The site on this CBS domain protein from Dehalococcoides posed a problem of mixed chemistry. Its largely helical surface placed nonpolar side chains, which a binder could shield from water, beside charged and amide groups, which are costly to cover without a polar partner.

Target sequence: MENIIVSELCEKISEKRMVRDDMGIEHAIKAFAFHSHTHVLFVVNKEGVLTGIVKLKQLLEWVKVKLNIVSEKHMVTRSDAFEVLRLSQSCTIKEITSGVVSVKQTDTIAHAINLMADKEMVEMPVIDEAGKLAGELRISDLLSKLLGDIASAESDNTCSLS

Starting minibinder: GRPYTEAEIDRNTKGFIREAKANGVVLSDAEERTISRYLRKLQRRAKNAADKAPVRYIKSVALRGLLQ

Predicted starting complex, target first:
């Protein structure tokens, strides 16, 4: 498991998960609306270089501002004031994109697992040497590999991680 | 309706900062520049009268947060 590299488990990127940074935010809404279990969008520029990600939670913060429901039933803090101002004038996917979070095709699975846990991501963009989006790594693929390794160990019905 | 003029944008932005300070809000120079940048951009993007009501709502919520 820990000596396996990302390219060995990487999946082809779903066109539905990928969005352009220069598009309007409504395109991110469409992407999430049409894919019921999508948690993150991978943002690319015109050259296909990964420029960041959009998590569903971040999109919903923008939606709350546009629907004028930010102040309902919770305290508006100083930090919220600055974020509300920023989101209120945001129109493009770039403006709601968080920083680049990715792994390289040559990274170890151990590095990928640590980053996915630290960033609380179940799908991770995979980039090539040029920084272009090359695929995605899914936690389900990692867990399926682990499960297969357990089954092939032929144990006496005890759970084994090897 | 019509878009905000640049004179209106300037007046409204400075007025927001003045109101916050008059109510005891302490803002660093960097914070003032950030607020000014966001408010000016928000107003420039409002193309009609229907866009102005959300601008007023956003200003009121932001002021509430600053007064916290």
């Amino acid at each position: 498991m820990e000596n396996i590299i990302v390219s060995e488990l990487c999946e082809k990127i779903s066109e539905k998960r990928m969005v352009r940074d220069d598009m309007g935010i409504e395109h991110a809404i469409k992407a999430f609306a049409f894919h019921s279990h999508t948690h993150v969008l991978f943002v690319v520029n015109k050259e296909g270089v990964l420029t960041g990600i959009v998590k569903l939670k971040q999109l919903l913060e923008w939606v709350k501002v546009k629907l004028n429901i930010v102040s309902e039933k919770h305290m508006v803090t100083r930090s919220d004031a600055f974020e509300v101002l920023r989101l209120s004038q945001s129109c493009t996917i770039k403006e709601i994109t968080s920083g680049v979070v990715s792994v390289k095709q040559t990274d170890t699975i151990a590095h990928a697992i640590n980053l996915m846990a630290d960033k609380e991501m179940v799908e991770m963009p995979v980039i090539d040497e040029a920084g272009k989006l090359a695929g995605e790594l899914r936690i389900s693929d990692l867990l399926s590999k682990l499960l297969g390794d357990i089954a092939s160990a032929e144990s006496d019905n005890t759970c084994s991680l090897s | 309706g019509r878009p905000y003029t640049e004179a209106e944008i300037d007046r409204n932005t400075k007025g927001f900062i003045r109101e916050a300070k008059a109510n005891g809000v302490v803002l660093s120079d960097a914070e003032e520049r950030t607020i000014s940048r966001y408010l000016r951009k928000l107003q420039r993007r409002a193309k009609n009268a229907a866009d102005k009501a959300p601008v007023r709502y956003i200003k009121s919520v932001a002021l509430r947060g600053l007064l916290q």

All structures and outcomes were predicted by a computer model, and none was measured in an assay.

In the starting design, the binder's second helix ran along target Phe82, Leu85, Ser88 and Gln89, with salt bridges to Arg78 and Glu95. Its third helix covered the neighboring surface, including target Asn68, Ala81 and Val84. Each mutant was made from, and compared with, the best design up to that point, called the template.

## P54F and V61I

The mutant carrying P54F and V61I was more likely to bind than the starting design, by the model, and became the template. Both positions lay in the third helix. Pro54 had made no stable contact, whereas Phe54 lay against target Val65, Lys66, Asn68 and Ser88. Ile61 touched the same target residues as the valine had, Val76 and Val84. The added surface under the ring was a plausible source of the gain, although neither mutation was tested alone.

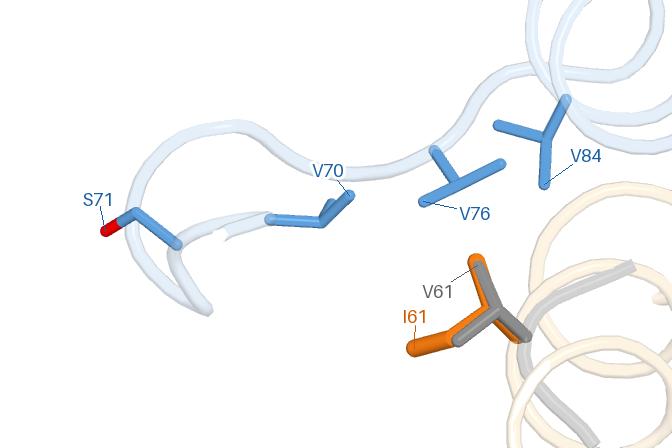
V61I near target Val70, Val76 and Val84, with the old side chain in gray, the new one in orange and target residues in blue. The close-ups each come from a single predicted structure, whose polar contacts are dashed; a bond that most other predictions lack is treated as absent in the text.

## E31P and K41P

With E31P and K41P, the design was expected to be a much weaker binder, and the template was retained. In the second helix, Glu31 had formed a salt bridge with target Arg78 and rested on Phe82, while Lys41 had lain against target Gln89. The mutant could not be placed reliably on the target. Proline lacks the amide hydrogen that helical hydrogen bonding requires, so the mutations may have distorted the helix as well as removing charged side chains.

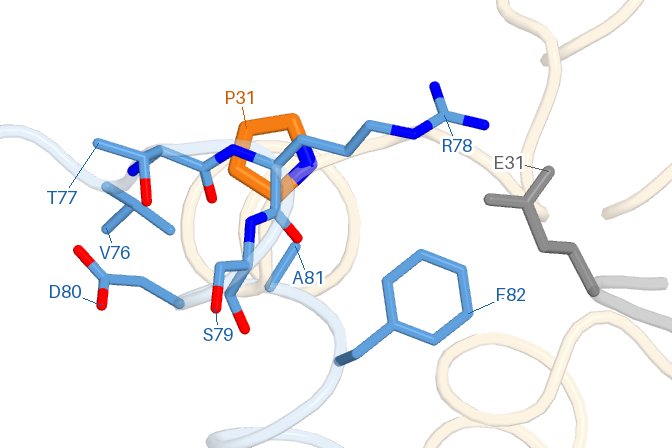
E31P, overlaid on the template's pose, near target Arg78, Ala81 and Phe82.

## V25P and L39Q

Combining V25P with L39Q made binding far less likely, by the model, and both were discarded. Loop residue Val25 had only grazed target Arg78, and Leu39 in the second helix had rested on target Leu85. Again, no trustworthy binding position emerged. Proline could have constrained the loop, or glutamine could have put a polar amide in a nonpolar setting, but these effects could not be separated.

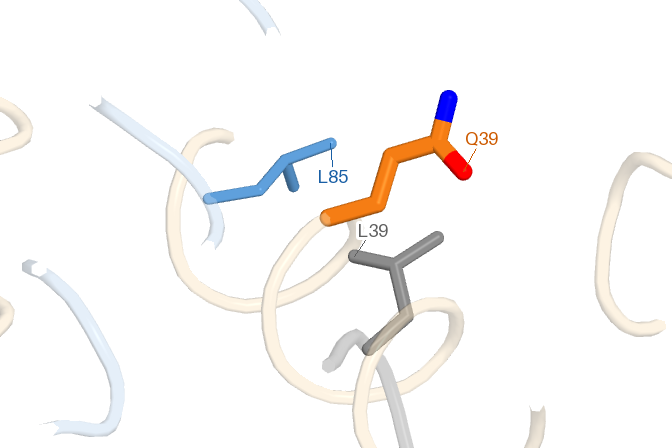
L39Q, overlaid on the template's pose, beside target Leu85.

## T34I

T34I left the predicted likelihood of binding essentially unchanged and was not adopted. Threonine and isoleucine both touched target Phe82 from the second helix. Exchanging a hydroxyl for more hydrocarbon reached no new partner, suggesting that threonine already supplied the useful contact.

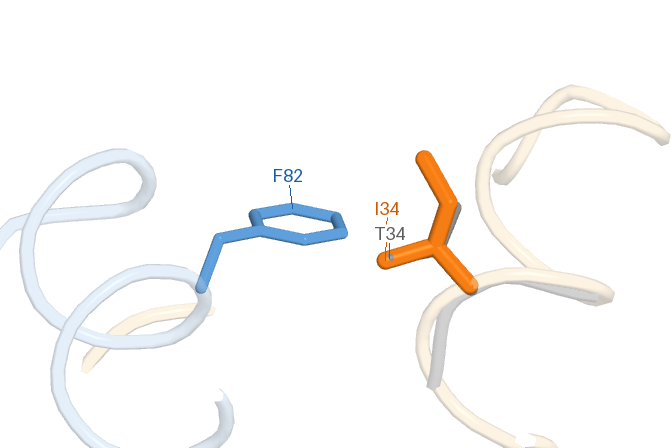
T34I beside target Phe82.

## F54Y

The F54Y mutant was expected to bind about as well as the template, so Phe54 stayed. Tyrosine donated a hydrogen bond to the backbone of target Val65 and remained against Asn68 and Ser88, but lost the packing on Val65 and Lys66. The polar gain may have roughly offset the lost packing and the cost of taking a hydroxyl out of water.

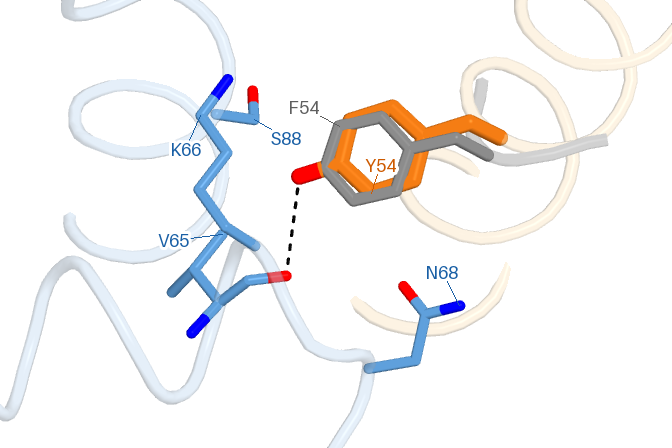
F54Y among target Val65, Lys66, Asn68 and Ser88.

## Y57R and A62V

Y57R together with A62V gave what was expected to be a stronger binder, which became the new template. In the third helix, Arg57 kept the tyrosine's contact with target Asn68 and added a hydrogen bond to it. Val62, like the alanine before it, met target Leu85, but with more nonpolar surface. Either change could have helped.

The surrounding interface also shifted. Binder Leu42 gained contact with target Gln89, while binder Leu39, Phe54 and Ile58 lost touch with target Leu85, Asn68 and Val84, respectively.

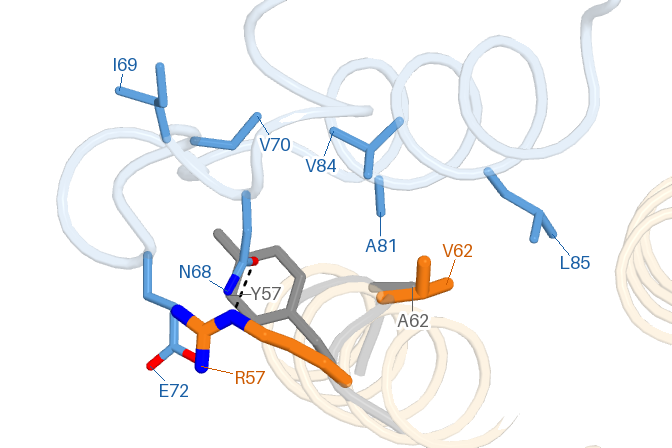
Y57R and A62V near target Asn68, Val84 and Leu85.

## L27E and F54L

By the model, the mutant with L27E and F54L was much less likely to bind, and it was set aside. Loop residue Leu27 had scarcely reached target Arg78, whereas Glu27 lay against it and formed a salt bridge. The backbone hydrogen bond to that arginine moved from binder Val26 to Val25, and binder Leu66 also met it, but Thr34 lost target Phe82. Leu54 touched only target Asn68, giving up Val65, Lys66 and Ser88.

A new salt bridge was therefore no guarantee of improvement. The rearrangement around the loop, the lost packing at position 54, or both may have outweighed it.

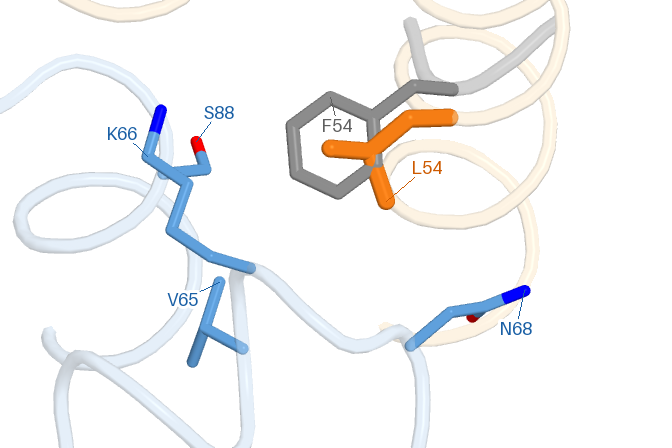
F54L with target Val65, Lys66, Asn68 and Ser88.

## Y38I and I58V

Y38I and I58V together made little difference to predicted binding, and the template stood. In the second helix, Ile38 preserved the tyrosine's contacts with target Leu85 and Gln89 but not Arg86. In the third, Val58 still reached target Ser88. Binder Lys41 lost its salt bridge to target Glu95, and binder Leu66 moved from target Ala81 to Arg78. Neither the Arg86 contact nor the Glu95 bridge appeared essential in this setting.

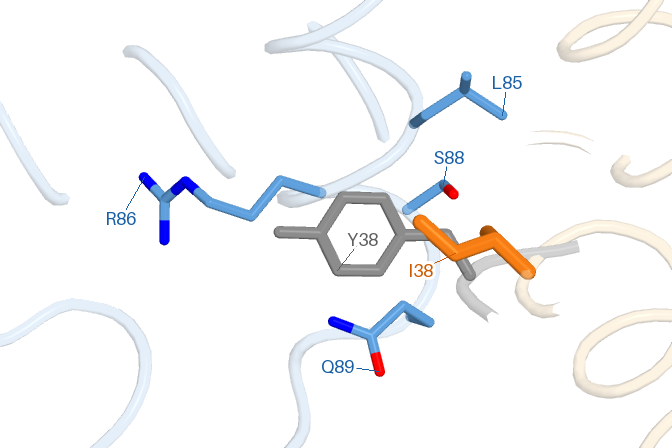
Y38I near target Leu85, Arg86 and Gln89.

## R64Q

After R64Q, the design was about as likely to bind as before, by the model, and the mutation was not kept. Neither arginine nor glutamine at this third-helix position made a lasting contact with the target, which probably explained why losing the charge mattered so little.

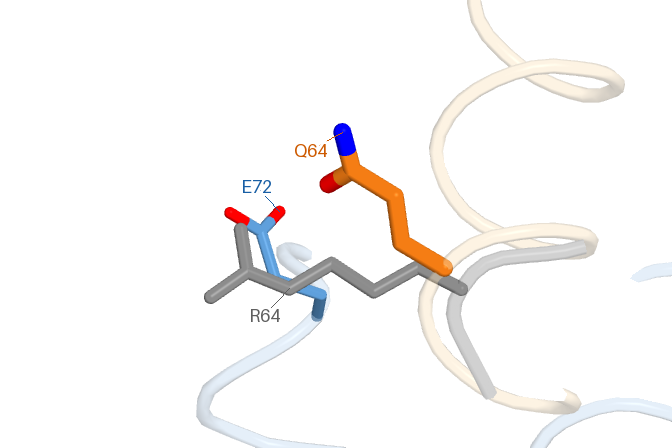
R64Q with target Glu72.

## L42E

The L42E mutant was expected to be a far weaker binder and was dropped. From the second helix, Leu42 had covered target Ser88 and Gln89, but glutamate retained only Gln89. Binder Leu39 and Ile58 regained target Leu85 and Val84, and binder Leu66 traded target Ala81 for Arg78, without making up the deficit.

As the only mutation, L42E accounted for the decline. The likely cause was that a carboxylate, costly to remove from water and given no salt bridge, had replaced a well-placed hydrocarbon. The position evidently favored a nonpolar side chain even though its target neighbors were polar.

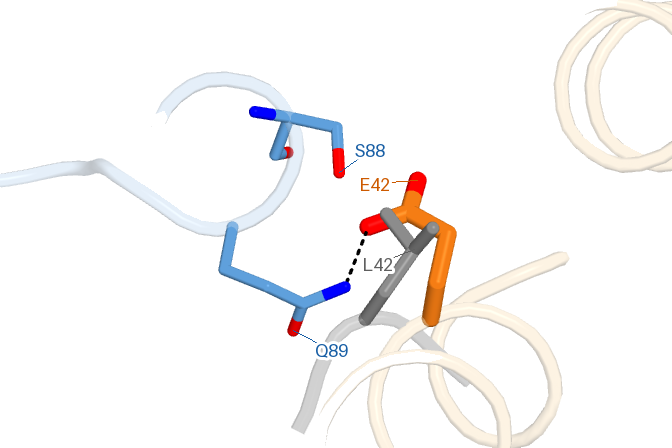
L42E beside target Ser88 and Gln89.

## V26E and F54Y

Pairing V26E with F54Y produced no clear change in expected binding strength, and neither was carried forward. Loop position 26 hydrogen-bonded to target Arg78 through its backbone, which glutamate did just as valine had, without forming a salt bridge. Tyr54 again bonded to the backbone of target Val65, this time resting on Lys66 and Ser88. Binder Val62 picked up target Ala81 and Val84, to no evident net benefit.

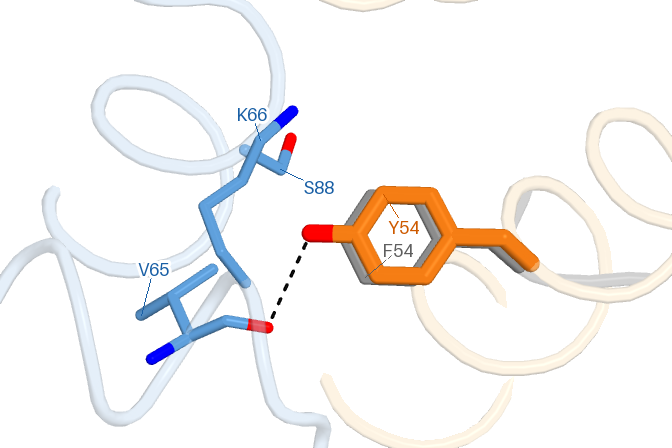
F54Y near target Val65, Lys66 and Ser88.

## V26E and E31W

When V26E was combined with E31W, the design was less likely to bind, by the model, and the template remained. Glu26 again preserved the backbone hydrogen bond to target Arg78. Trp31 kept the contact with target Phe82 but could not replace the glutamate's salt bridge to Arg78. New contacts from binder Val62 to target Ala81 and from binder Leu66 to target Arg78 did not compensate. Because V26E had been tolerated in the preceding mutant, E31W was the more probable cause.

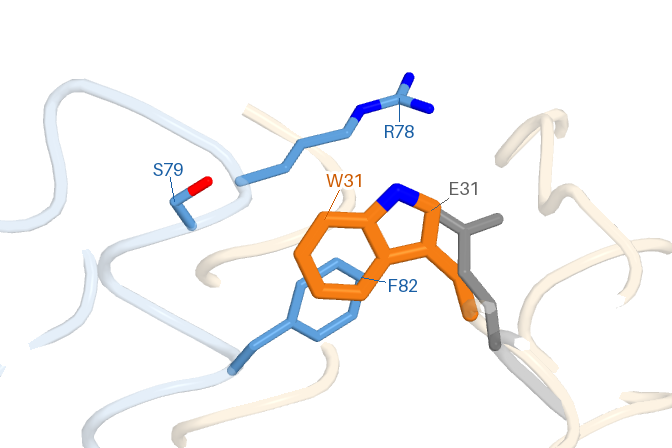
E31W near target Arg78 and Phe82.

## L66M and Q68M

The mutant with L66M and Q68M was expected to be neither stronger nor weaker as a binder, and was not taken further. At the end of the third helix, Met66 kept the leucine's contact with target Phe82 but lost Ala81, which binder Val62 now touched. The binder's terminal Gln68 had only brushed target Met75 and Val76, whereas Met68 lay on target Glu72. Nonpolar contact appeared to have been redistributed with little net effect.

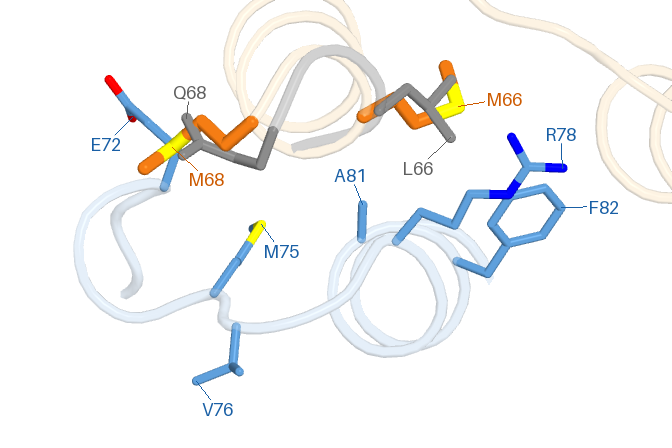
L66M and Q68M near target Glu72, Met75, Ala81 and Phe82.

## I35F and L66F

Introducing I35F and L66F yielded a design expected to be a weaker binder, so both were rejected. Phe35 in the second helix touched target Phe82 and Leu85, as isoleucine had. Phe66 kept target Ala81 and Phe82 and added Arg78, while binder Gln68 gained a hydrogen bond to the backbone of target Glu72. These contacts did not explain the decline, although two bulky rings converging on target Phe82 may have fitted poorly.

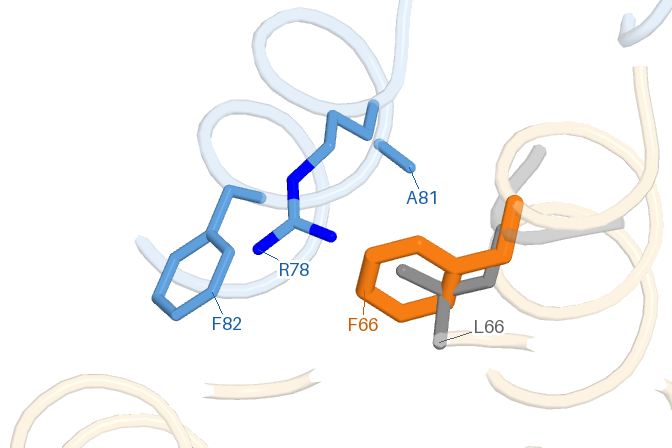
L66F beside target Arg78, Ala81 and Phe82.

## E31D and F54Q

E31D with F54Q was, by the model, about as likely to bind as the template, which was kept. The shorter Asp31 maintained both the salt bridge to target Arg78 and the contact with Phe82, consistent with charge mattering more than length there. Gln54 exchanged the ring's packing on target Val65, Lys66 and Ser88 for a hydrogen bond to Asn68. Binder Val62 also reached target Val84, and binder Gln68 lay against target Glu72 and bonded to its backbone.

An aromatic ring at position 54 was thus not indispensable, and its loss alone might not have explained the earlier result with L27E and F54L.

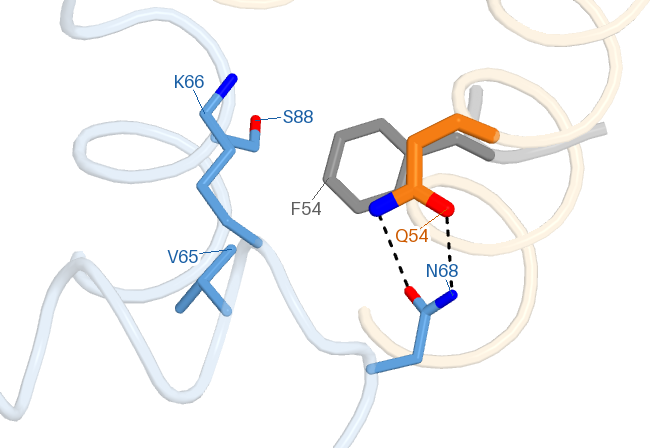
F54Q among target Val65, Lys66, Asn68 and Ser88.

## R45L

R45L made the design more likely to bind, by the model, and this mutant became the template. In the second helix, Arg45 had touched target Cys91 and hydrogen-bonded to the backbone of Gln89. Leu45 lay against both residues, and binder Lys41 took over the backbone hydrogen bond. The benefit probably came from adding nonpolar contact while the backbone group still had a partner.

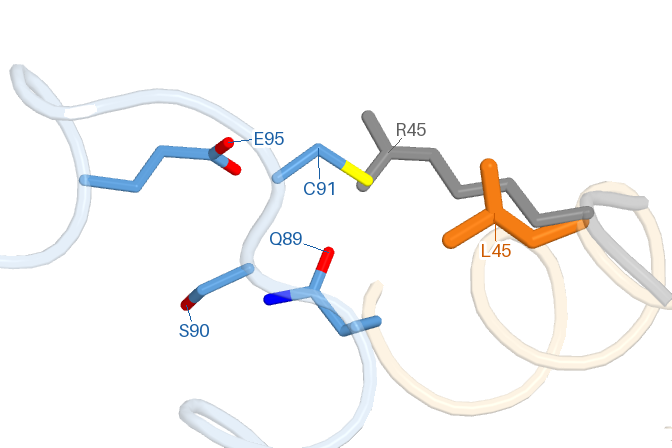
R45L near target Gln89, Cys91 and Glu95.

## Final design

The best design carried R45L, P54F, Y57R, V61I and A62V. It was expected to be a much stronger binder than the starting design, and its interface was predicted with confidence.

Final sequence: GRPYTEAEIDRNTKGFIREAKANGVVLSDAEERTISRYLRKLQRLAKNAADKAFVRRIKSIVLRGLLQ

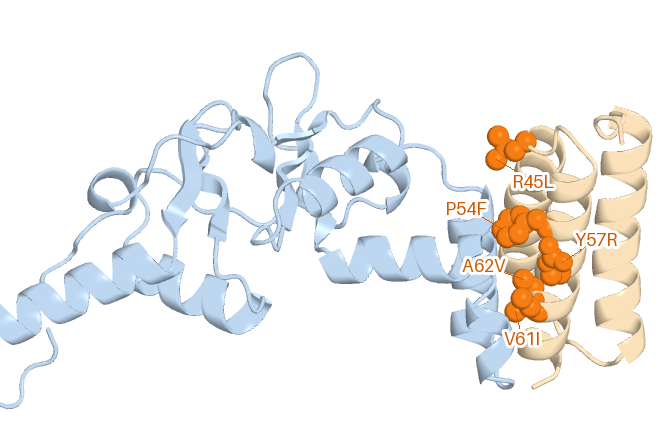
The whole final complex, with the target in pale blue, the binder in pale orange and the side chains that differ from the start as orange spheres.

The predictions favored a largely nonpolar binder face. Ile35, Tyr38, Val62 and Leu66, with Thr34 alongside, covered the target patch of Ala81, Phe82 and Leu85. Leu42, Leu45 and Ile58 extended this cover over target Ser88, Gln89 and Cys91, and the two leucines had the clearest support from single mutations.

Around that face, the model favored an acid at binder position 31 for target Arg78, which also bonded to the backbone at binder position 26. Binder Lys41 supplied polar partners for target Gln89 and Glu95. Position 54 accepted an aromatic ring or, in a paired mutant, a hydrogen-bonding glutamine. Binder Arg57 lay on target Asn68, although their hydrogen bond did not persist in the final structure.

The clearest feature to avoid was an acid at binder position 42. Paired mutations also argued against prolines in the second helix, tryptophan at 31, phenylalanines at both 35 and 66, and the combinations of V25P with L39Q and L27E with F54L.